The target is a bacterial tautomerase family protein.

Target sequence: MPTAAIEIRRKYSREEETALIDAVQAAMIAALKVPHCTTMIRLFVHEPHRFVGPPDKGDQYTLVSIDCFIGRSVETKRALYQAIVQNLGLCGVPADHIKVVMREAPRENWAIRGGIPASDVALEYDVNI

Starting nanobody, numbered sequentially along the chain: EVQLVESGGRLVRTGGSLRLSCAASGDTDSIFVMGWFRQAPGKEREVVAEILWTGDFTWHADFVKGRFTISRDNAKNTVYLQMNSLKPEDTAVYYCAAYPRAGGYGGKPHWGQGTQVTVSS

Backbone model:
Amino acid sequence: MPTAAIEIRRKYSREEETALIDAVQAAMIAALKVPHCTTMIRLFVHEPHRFVGPPDKGDQYTLVSIDCFIGRSVETKRALYQAIVQNLGLCGVPADHIKVVMREAPRENWAIRGGIPASDVALEYDVNI
Amino acid sequence: EVQLVESGGRLVRTGGSLRLSCAASGDTDSIFVMGWFRQAPGKEREVVAEILWTGDFTWHADFVKGRFTISRDNAKNTVYLQMNSLKPEDTAVYYCAAYPRAGGYGGKPHWGQGTQVTVSS
């Protein structure tokens, strides 16, 4: 059940927003080796005064926050971060304007299928990669 | 706006092989992911495999790993499912699906008509 939130401080067109969402989703499914239906991407557009980036970065500064189960290797995480940066780069976001934060939790900290802990459900993919 | 036509389903014996094809036409630039699904009588439709439309990533369900392979021919806008070591439990109608880029098609996938695969003992 990997999820991502994309937080931006620049106004993009609908087409550009679609490209940002697609870019992150493609990176997640490829690096985490999950079917696309197990992922969820949210986009948040902030007024610039509500999203303060580093002083030397411009309005394209972008935060990607990922929540996933514990179990992925450091190498899988490196591949994910690199895929996110590369894919967003194709959308015109400079690599040095992208921060990725990963948060991991045990499966019992997710509830799915109407309130069932994810630890009680068989997964369609391998977490320990 | 996207049309999907499956072909290649037929009767085969246990242990046999089969290749399904799904030709996409129309607004194919709006596609994000293509997939193969199957539905046996009295069962829910289940995902078999997925492929990024413009990338190299594929995914296969555990119950077909090592036996089925999804692939794509970009020049023909066609997605394939190579099915090897077929078992009677693989008997189903196989559907091709196109999932749109974010916000496309009102957020819903497009489905093909389906092609019947029957695996005899």

All structures and effects on binding here are computational predictions, not measurements.

Is there any binding benefit from changing the binder's Ala102 to Leu, in CDR3?

Prediction: None; it is a large liability. Ala102 rests against target Thr18 and Ile21, while its backbone hydrogen-bonds to Thr18 and Asp22. The Leu variant cannot be placed reliably, perhaps because a larger side chain crowds this helix. The starting design remains the template.

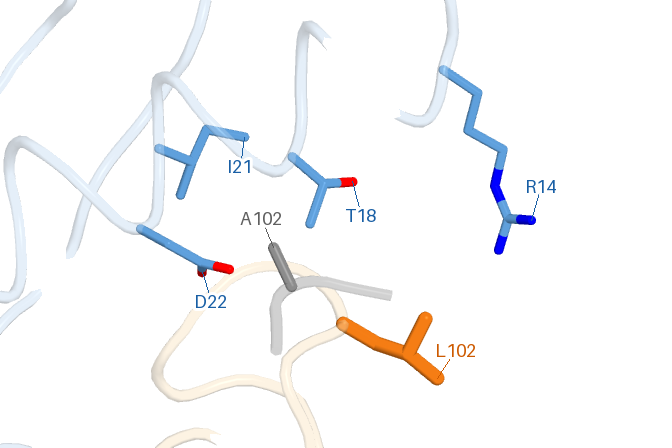
Ala102 to Leu, with the old side chain gray, the new one orange, and target Arg14, Thr18, Ile21 and Asp22 blue. Only one of the repeated predictions is pictured each time, with dashes for its possible hydrogen bonds; the text follows the consensus of the predictions, so the two can differ.

Will Phe57 to Lys, in CDR2, let the binder engage the target more strongly?

Prediction: No, far less strongly. The Phe ring lies against target Ile29, Ala30 and Lys33, whereas Lys yields no dependable binding geometry. Losing the ring and bringing a positive charge near target Lys33 may both hurt.

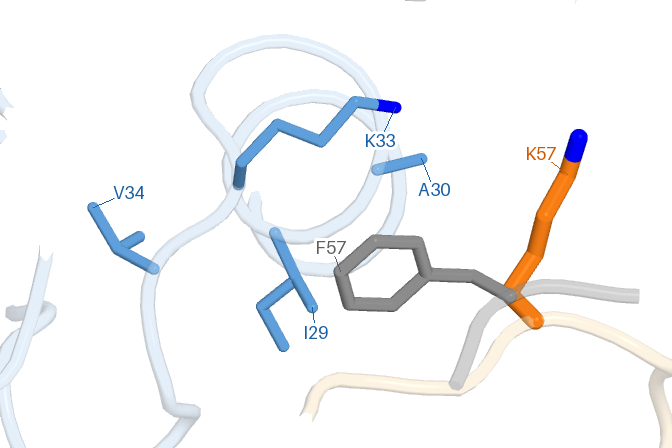
Phe57 to Lys beside target Ile29, Ala30, Lys33 and Val34.

Is Trp59 to Asp, in the binder's CDR2, expected to strengthen or weaken binding?

Prediction: It weakens it greatly. Trp59 covers target loop residues Val34, Pro35 and Glu124. With Asp, the binder's position is uncertain; a small acid probably covers too little of this surface and may repel Glu124.

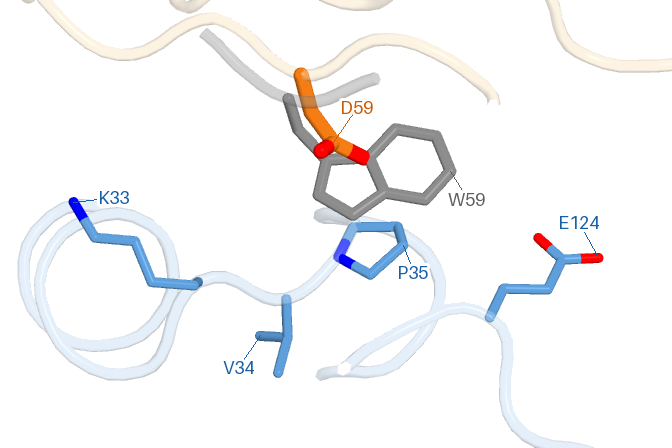
Trp59 to Asp beside target Lys33, Val34, Pro35 and Glu124.

Does binding gain anything from Ala102 to Ile in the binder?

Prediction: Nothing; it suffers badly. No trustworthy arrangement replaces alanine's close fit against target Thr18 and Ile21. As with Leu, the extra bulk may keep the binder's backbone from its hydrogen-bond partners.

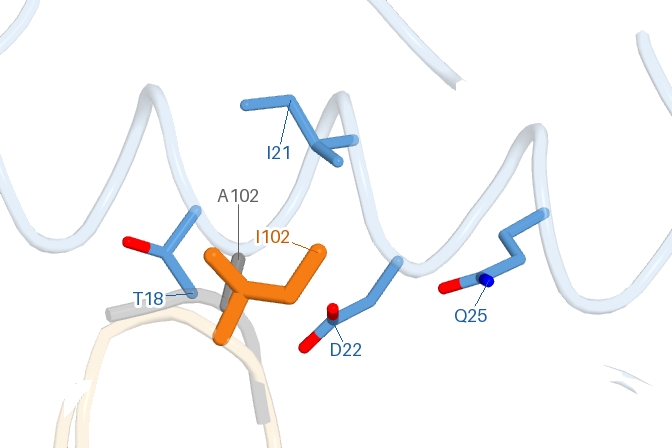
Ala102 to Ile beside target Thr18, Ile21, Asp22 and Gln25.

Will the binder hold the target more tightly after changing its Trp59 to Ile?

Prediction: No, much less tightly. Ile keeps the position hydrophobic, yet this complex has no well-defined geometry. Tryptophan's broad reach across target Val34, Pro35 and Glu124 seems to matter beyond hydrophobicity alone.

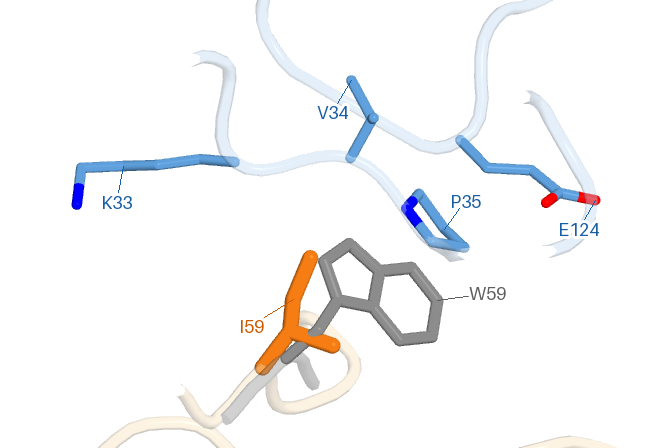
Trp59 to Ile beside target Lys33, Val34, Pro35 and Glu124.

Should the binder's Ala102 to Tyr edit strengthen or weaken binding?

Prediction: It weakens it sharply. Where Ala sits snugly on the target helix, Tyr leaves the docking unresolved. Aromatic and branched replacements fare alike, suggesting that size is the shared problem.

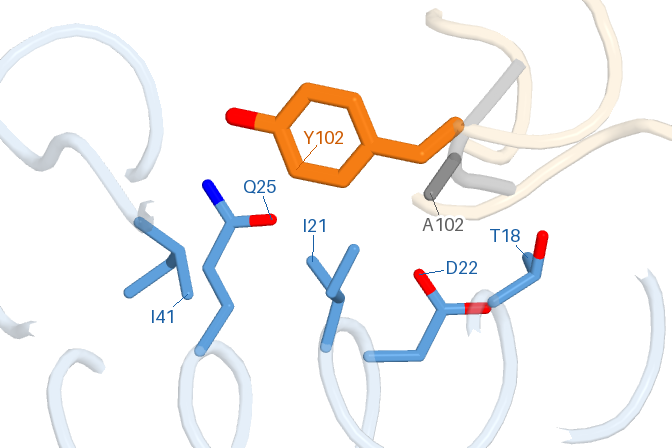
Ala102 to Tyr beside target Thr18, Ile21, Asp22, Gln25 and Ile41.

Is there a benefit from Glu50 to Tyr, in the binder's CDR2?

Prediction: None; it is a major liability. Glu50 touches target Pro35 and His36, hydrogen-bonding to both the backbone and side chain of His36. The Tyr variant has no reliable placement, plausibly because a bulky phenol cannot reproduce the carboxylate's bonds.

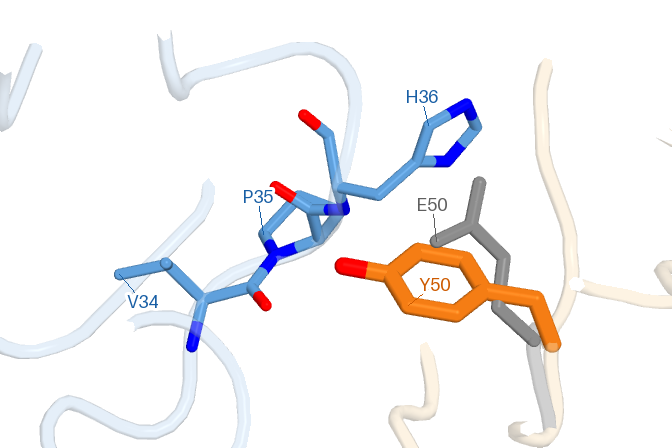
Glu50 to Tyr, overlaid on the template's pose, with target Val34, Pro35 and His36.

Will Glu50 to Thr let the binder engage more strongly?

Prediction: No, far less strongly. How this variant sits on the target is unclear. Thr can form hydrogen bonds, but it is uncharged and probably too short to reach target His36 as Glu does.

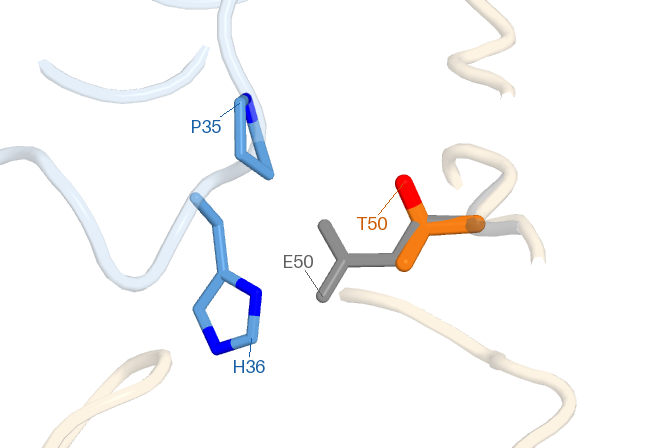
Glu50 to Thr, overlaid on the template's pose, with target Pro35 and His36.

Is the binder's Glu50 to Asp edit expected to strengthen or weaken binding?

Prediction: It weakens it. Asp keeps the contact with target Pro35 and the bond to the His36 backbone, but loses the packing and side-chain bond with His36. New contacts do not compensate: binder Phe32 meets target His36, binder Val47 meets target Pro35, and binder Trp59 hydrogen-bonds to the target's Lys33 backbone. Since the charge is unchanged, glutamate's length appears important.

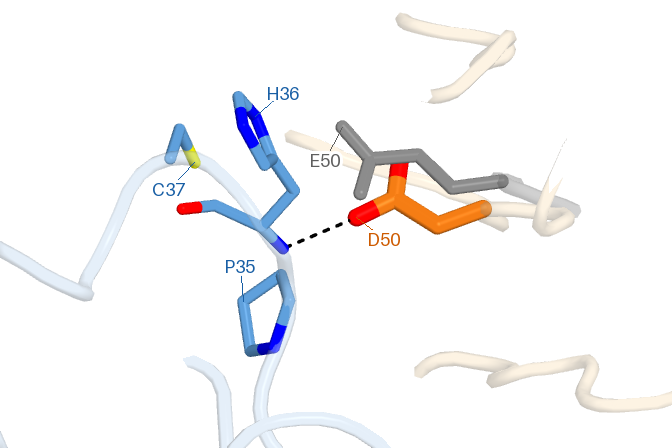
Glu50 to Asp beside target Pro35, His36 and Cys37.

Does Arg101 to Trp, in the binder's CDR3, bring any benefit?

Prediction: None; the cost is large. Arg101 lies against target Thr18 and Asp22, forming a salt bridge with the latter. Trp gives no convincing bound arrangement, and a large neutral ring probably suits this acidic spot poorly.

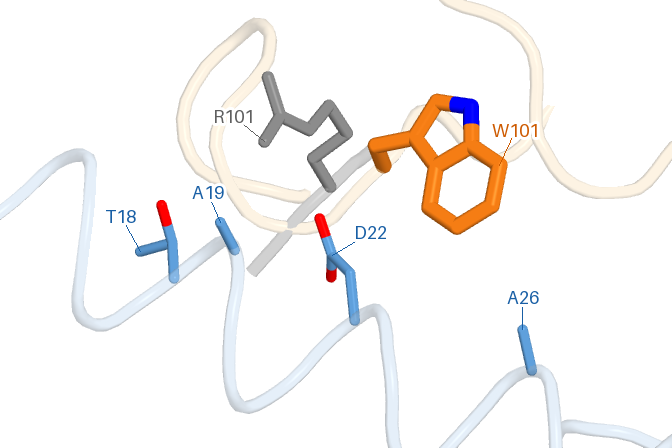
Arg101 to Trp beside target Thr18, Ala19, Asp22 and Ala26.

Will Phe57 to Tyr let the binder grip the target more strongly?

Prediction: Yes, more strongly. Tyr preserves the ring's contacts with target Ile29, Ala30 and Lys33 and adds a hydrogen bond to the Val34 backbone. The hydroxyl likely supplies a polar anchor without sacrificing packing. This variant becomes the template.

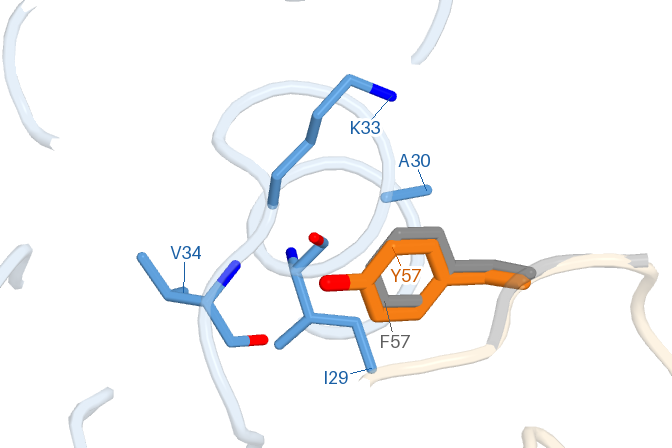
Phe57 to Tyr beside target Ile29, Ala30, Lys33 and Val34.

Should Tyr57 to Gln in the binder strengthen or weaken binding?

Prediction: It weakens it greatly. Gln touches only target Ala30, giving up Ile29, Lys33 and the Val34 backbone bond, although binder Phe32 now reaches target Ile29. A polar group without the ring seems insufficient, and Tyr57 stays.

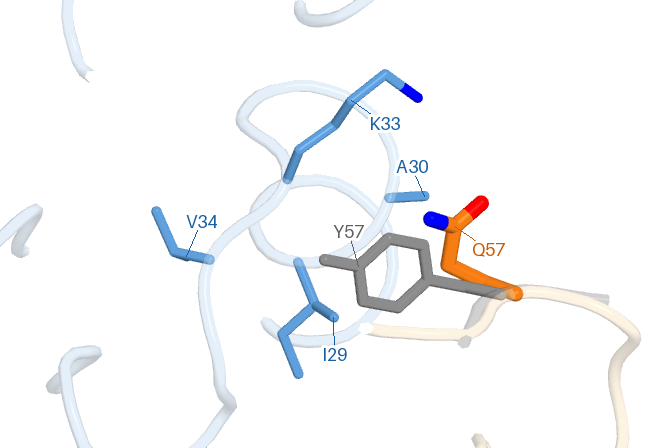
Tyr57 to Gln beside target Ile29, Ala30, Lys33 and Val34.

Is there any binding benefit from the binder's Arg101 to Lys edit?

Prediction: Yes, a benefit. Lys still touches target Asp22, but the salt bridge and Thr18 contact disappear, as does the backbone bond from binder Ala102 to target Thr18. These losses do not explain the gain in this round. Lys101 joins Tyr57 in the template.

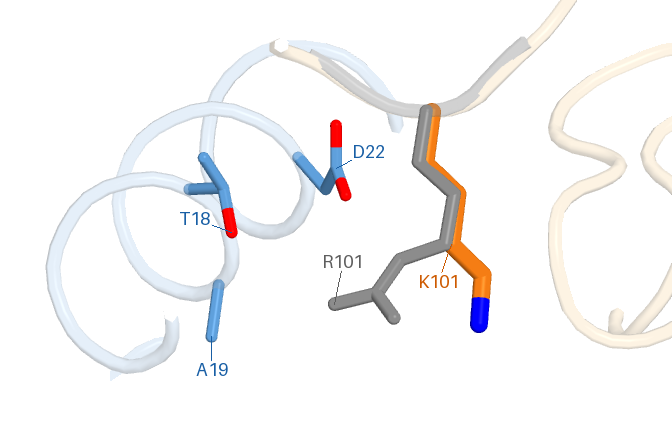
Arg101 to Lys beside target Thr18, Ala19 and Asp22.

Will Val33 to Tyr, in CDR1, let the binder engage more strongly?

Prediction: No, much less strongly. Val33 nestles against target His36, which binder Glu50 and Tyr99 also contact. The variant cannot be positioned with confidence; another ring may overcrowd the histidine. Val33 stays.

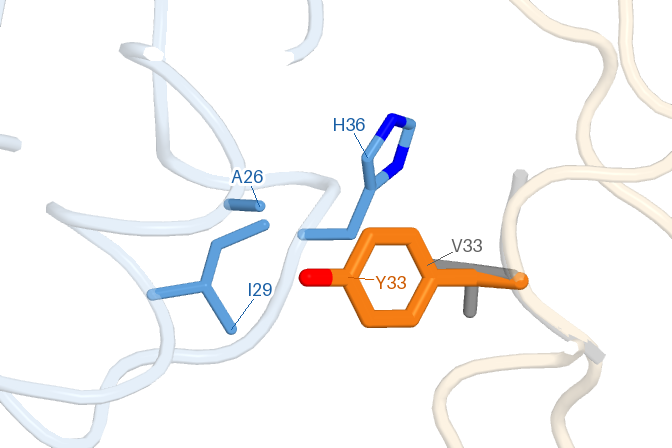
Val33 to Tyr beside target Ala26, Ile29 and His36.

With Tyr57 and Lys101 in the binder, is Trp59 to Ile expected to strengthen or weaken binding?

Prediction: It weakens it. Ile retains contact with target Val34 and Pro35 but not Glu124. Binder Tyr57 also loses the hydrogen bonds it makes in this template to the backbones of target Ile29 and Val34. Trp59 may therefore both cover the target loops and help position its neighbor, and it stays.

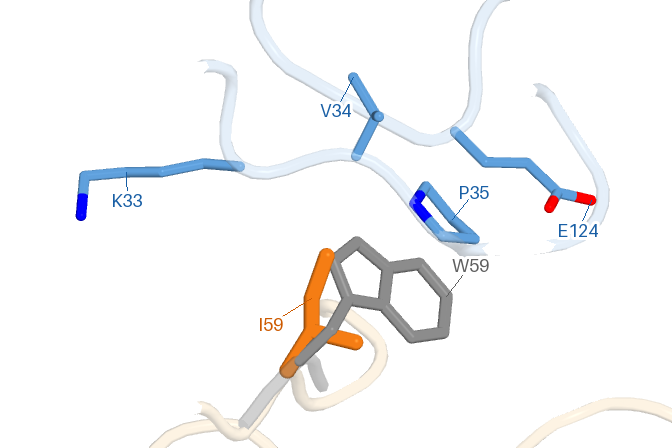
Trp59 to Ile near target Lys33, Val34, Pro35 and Glu124.

The best design carries Phe57 to Tyr and Arg101 to Lys. It is predicted to bind far better than the starting nanobody, with moderate confidence in its modelled interface.

Final sequence: EVQLVESGGRLVRTGGSLRLSCAASGDTDSIFVMGWFRQAPGKEREVVAEILWTGDYTWHADFVKGRFTISRDNAKNTVYLQMNSLKPEDTAVYYCAAYPKAGGYGGKPHWGQGTQVTVSS

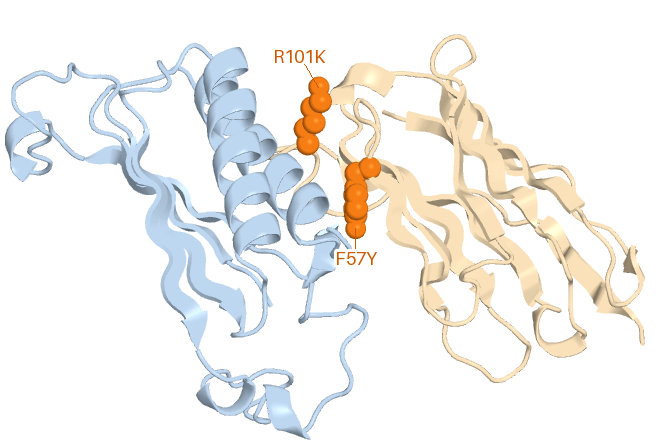
The whole final complex, with the target pale blue, the binder pale orange, and binder Tyr57 and Lys101 as orange spheres.

The predictions favor a binder that follows the target's helical surface from Thr18 to Ala30 and continues around His36. At the Thr18 end, they favor a small residue at binder position 102, where Ala brings its backbone to target Asp22, and a positive side chain at 101, with Lys ahead of Arg. Binder Phe32 and Leu52 cover the middle of the helix, though no round tests them.

Farther along, the preference is for aromatics: Tyr at binder position 57 for packing plus hydrogen bonds to the target backbone, and Trp at 59 to span target Val34, Pro35 and Glu124. Target His36 is best served by the long acidic side chain of binder Glu50, alongside compact Val33 and the untested Tyr99.

The predictions disfavor added bulk at binder positions 33 and 102, Trp at 101, loss of the ring at 57 or 59, and shorter or uncharged replacements for Glu50.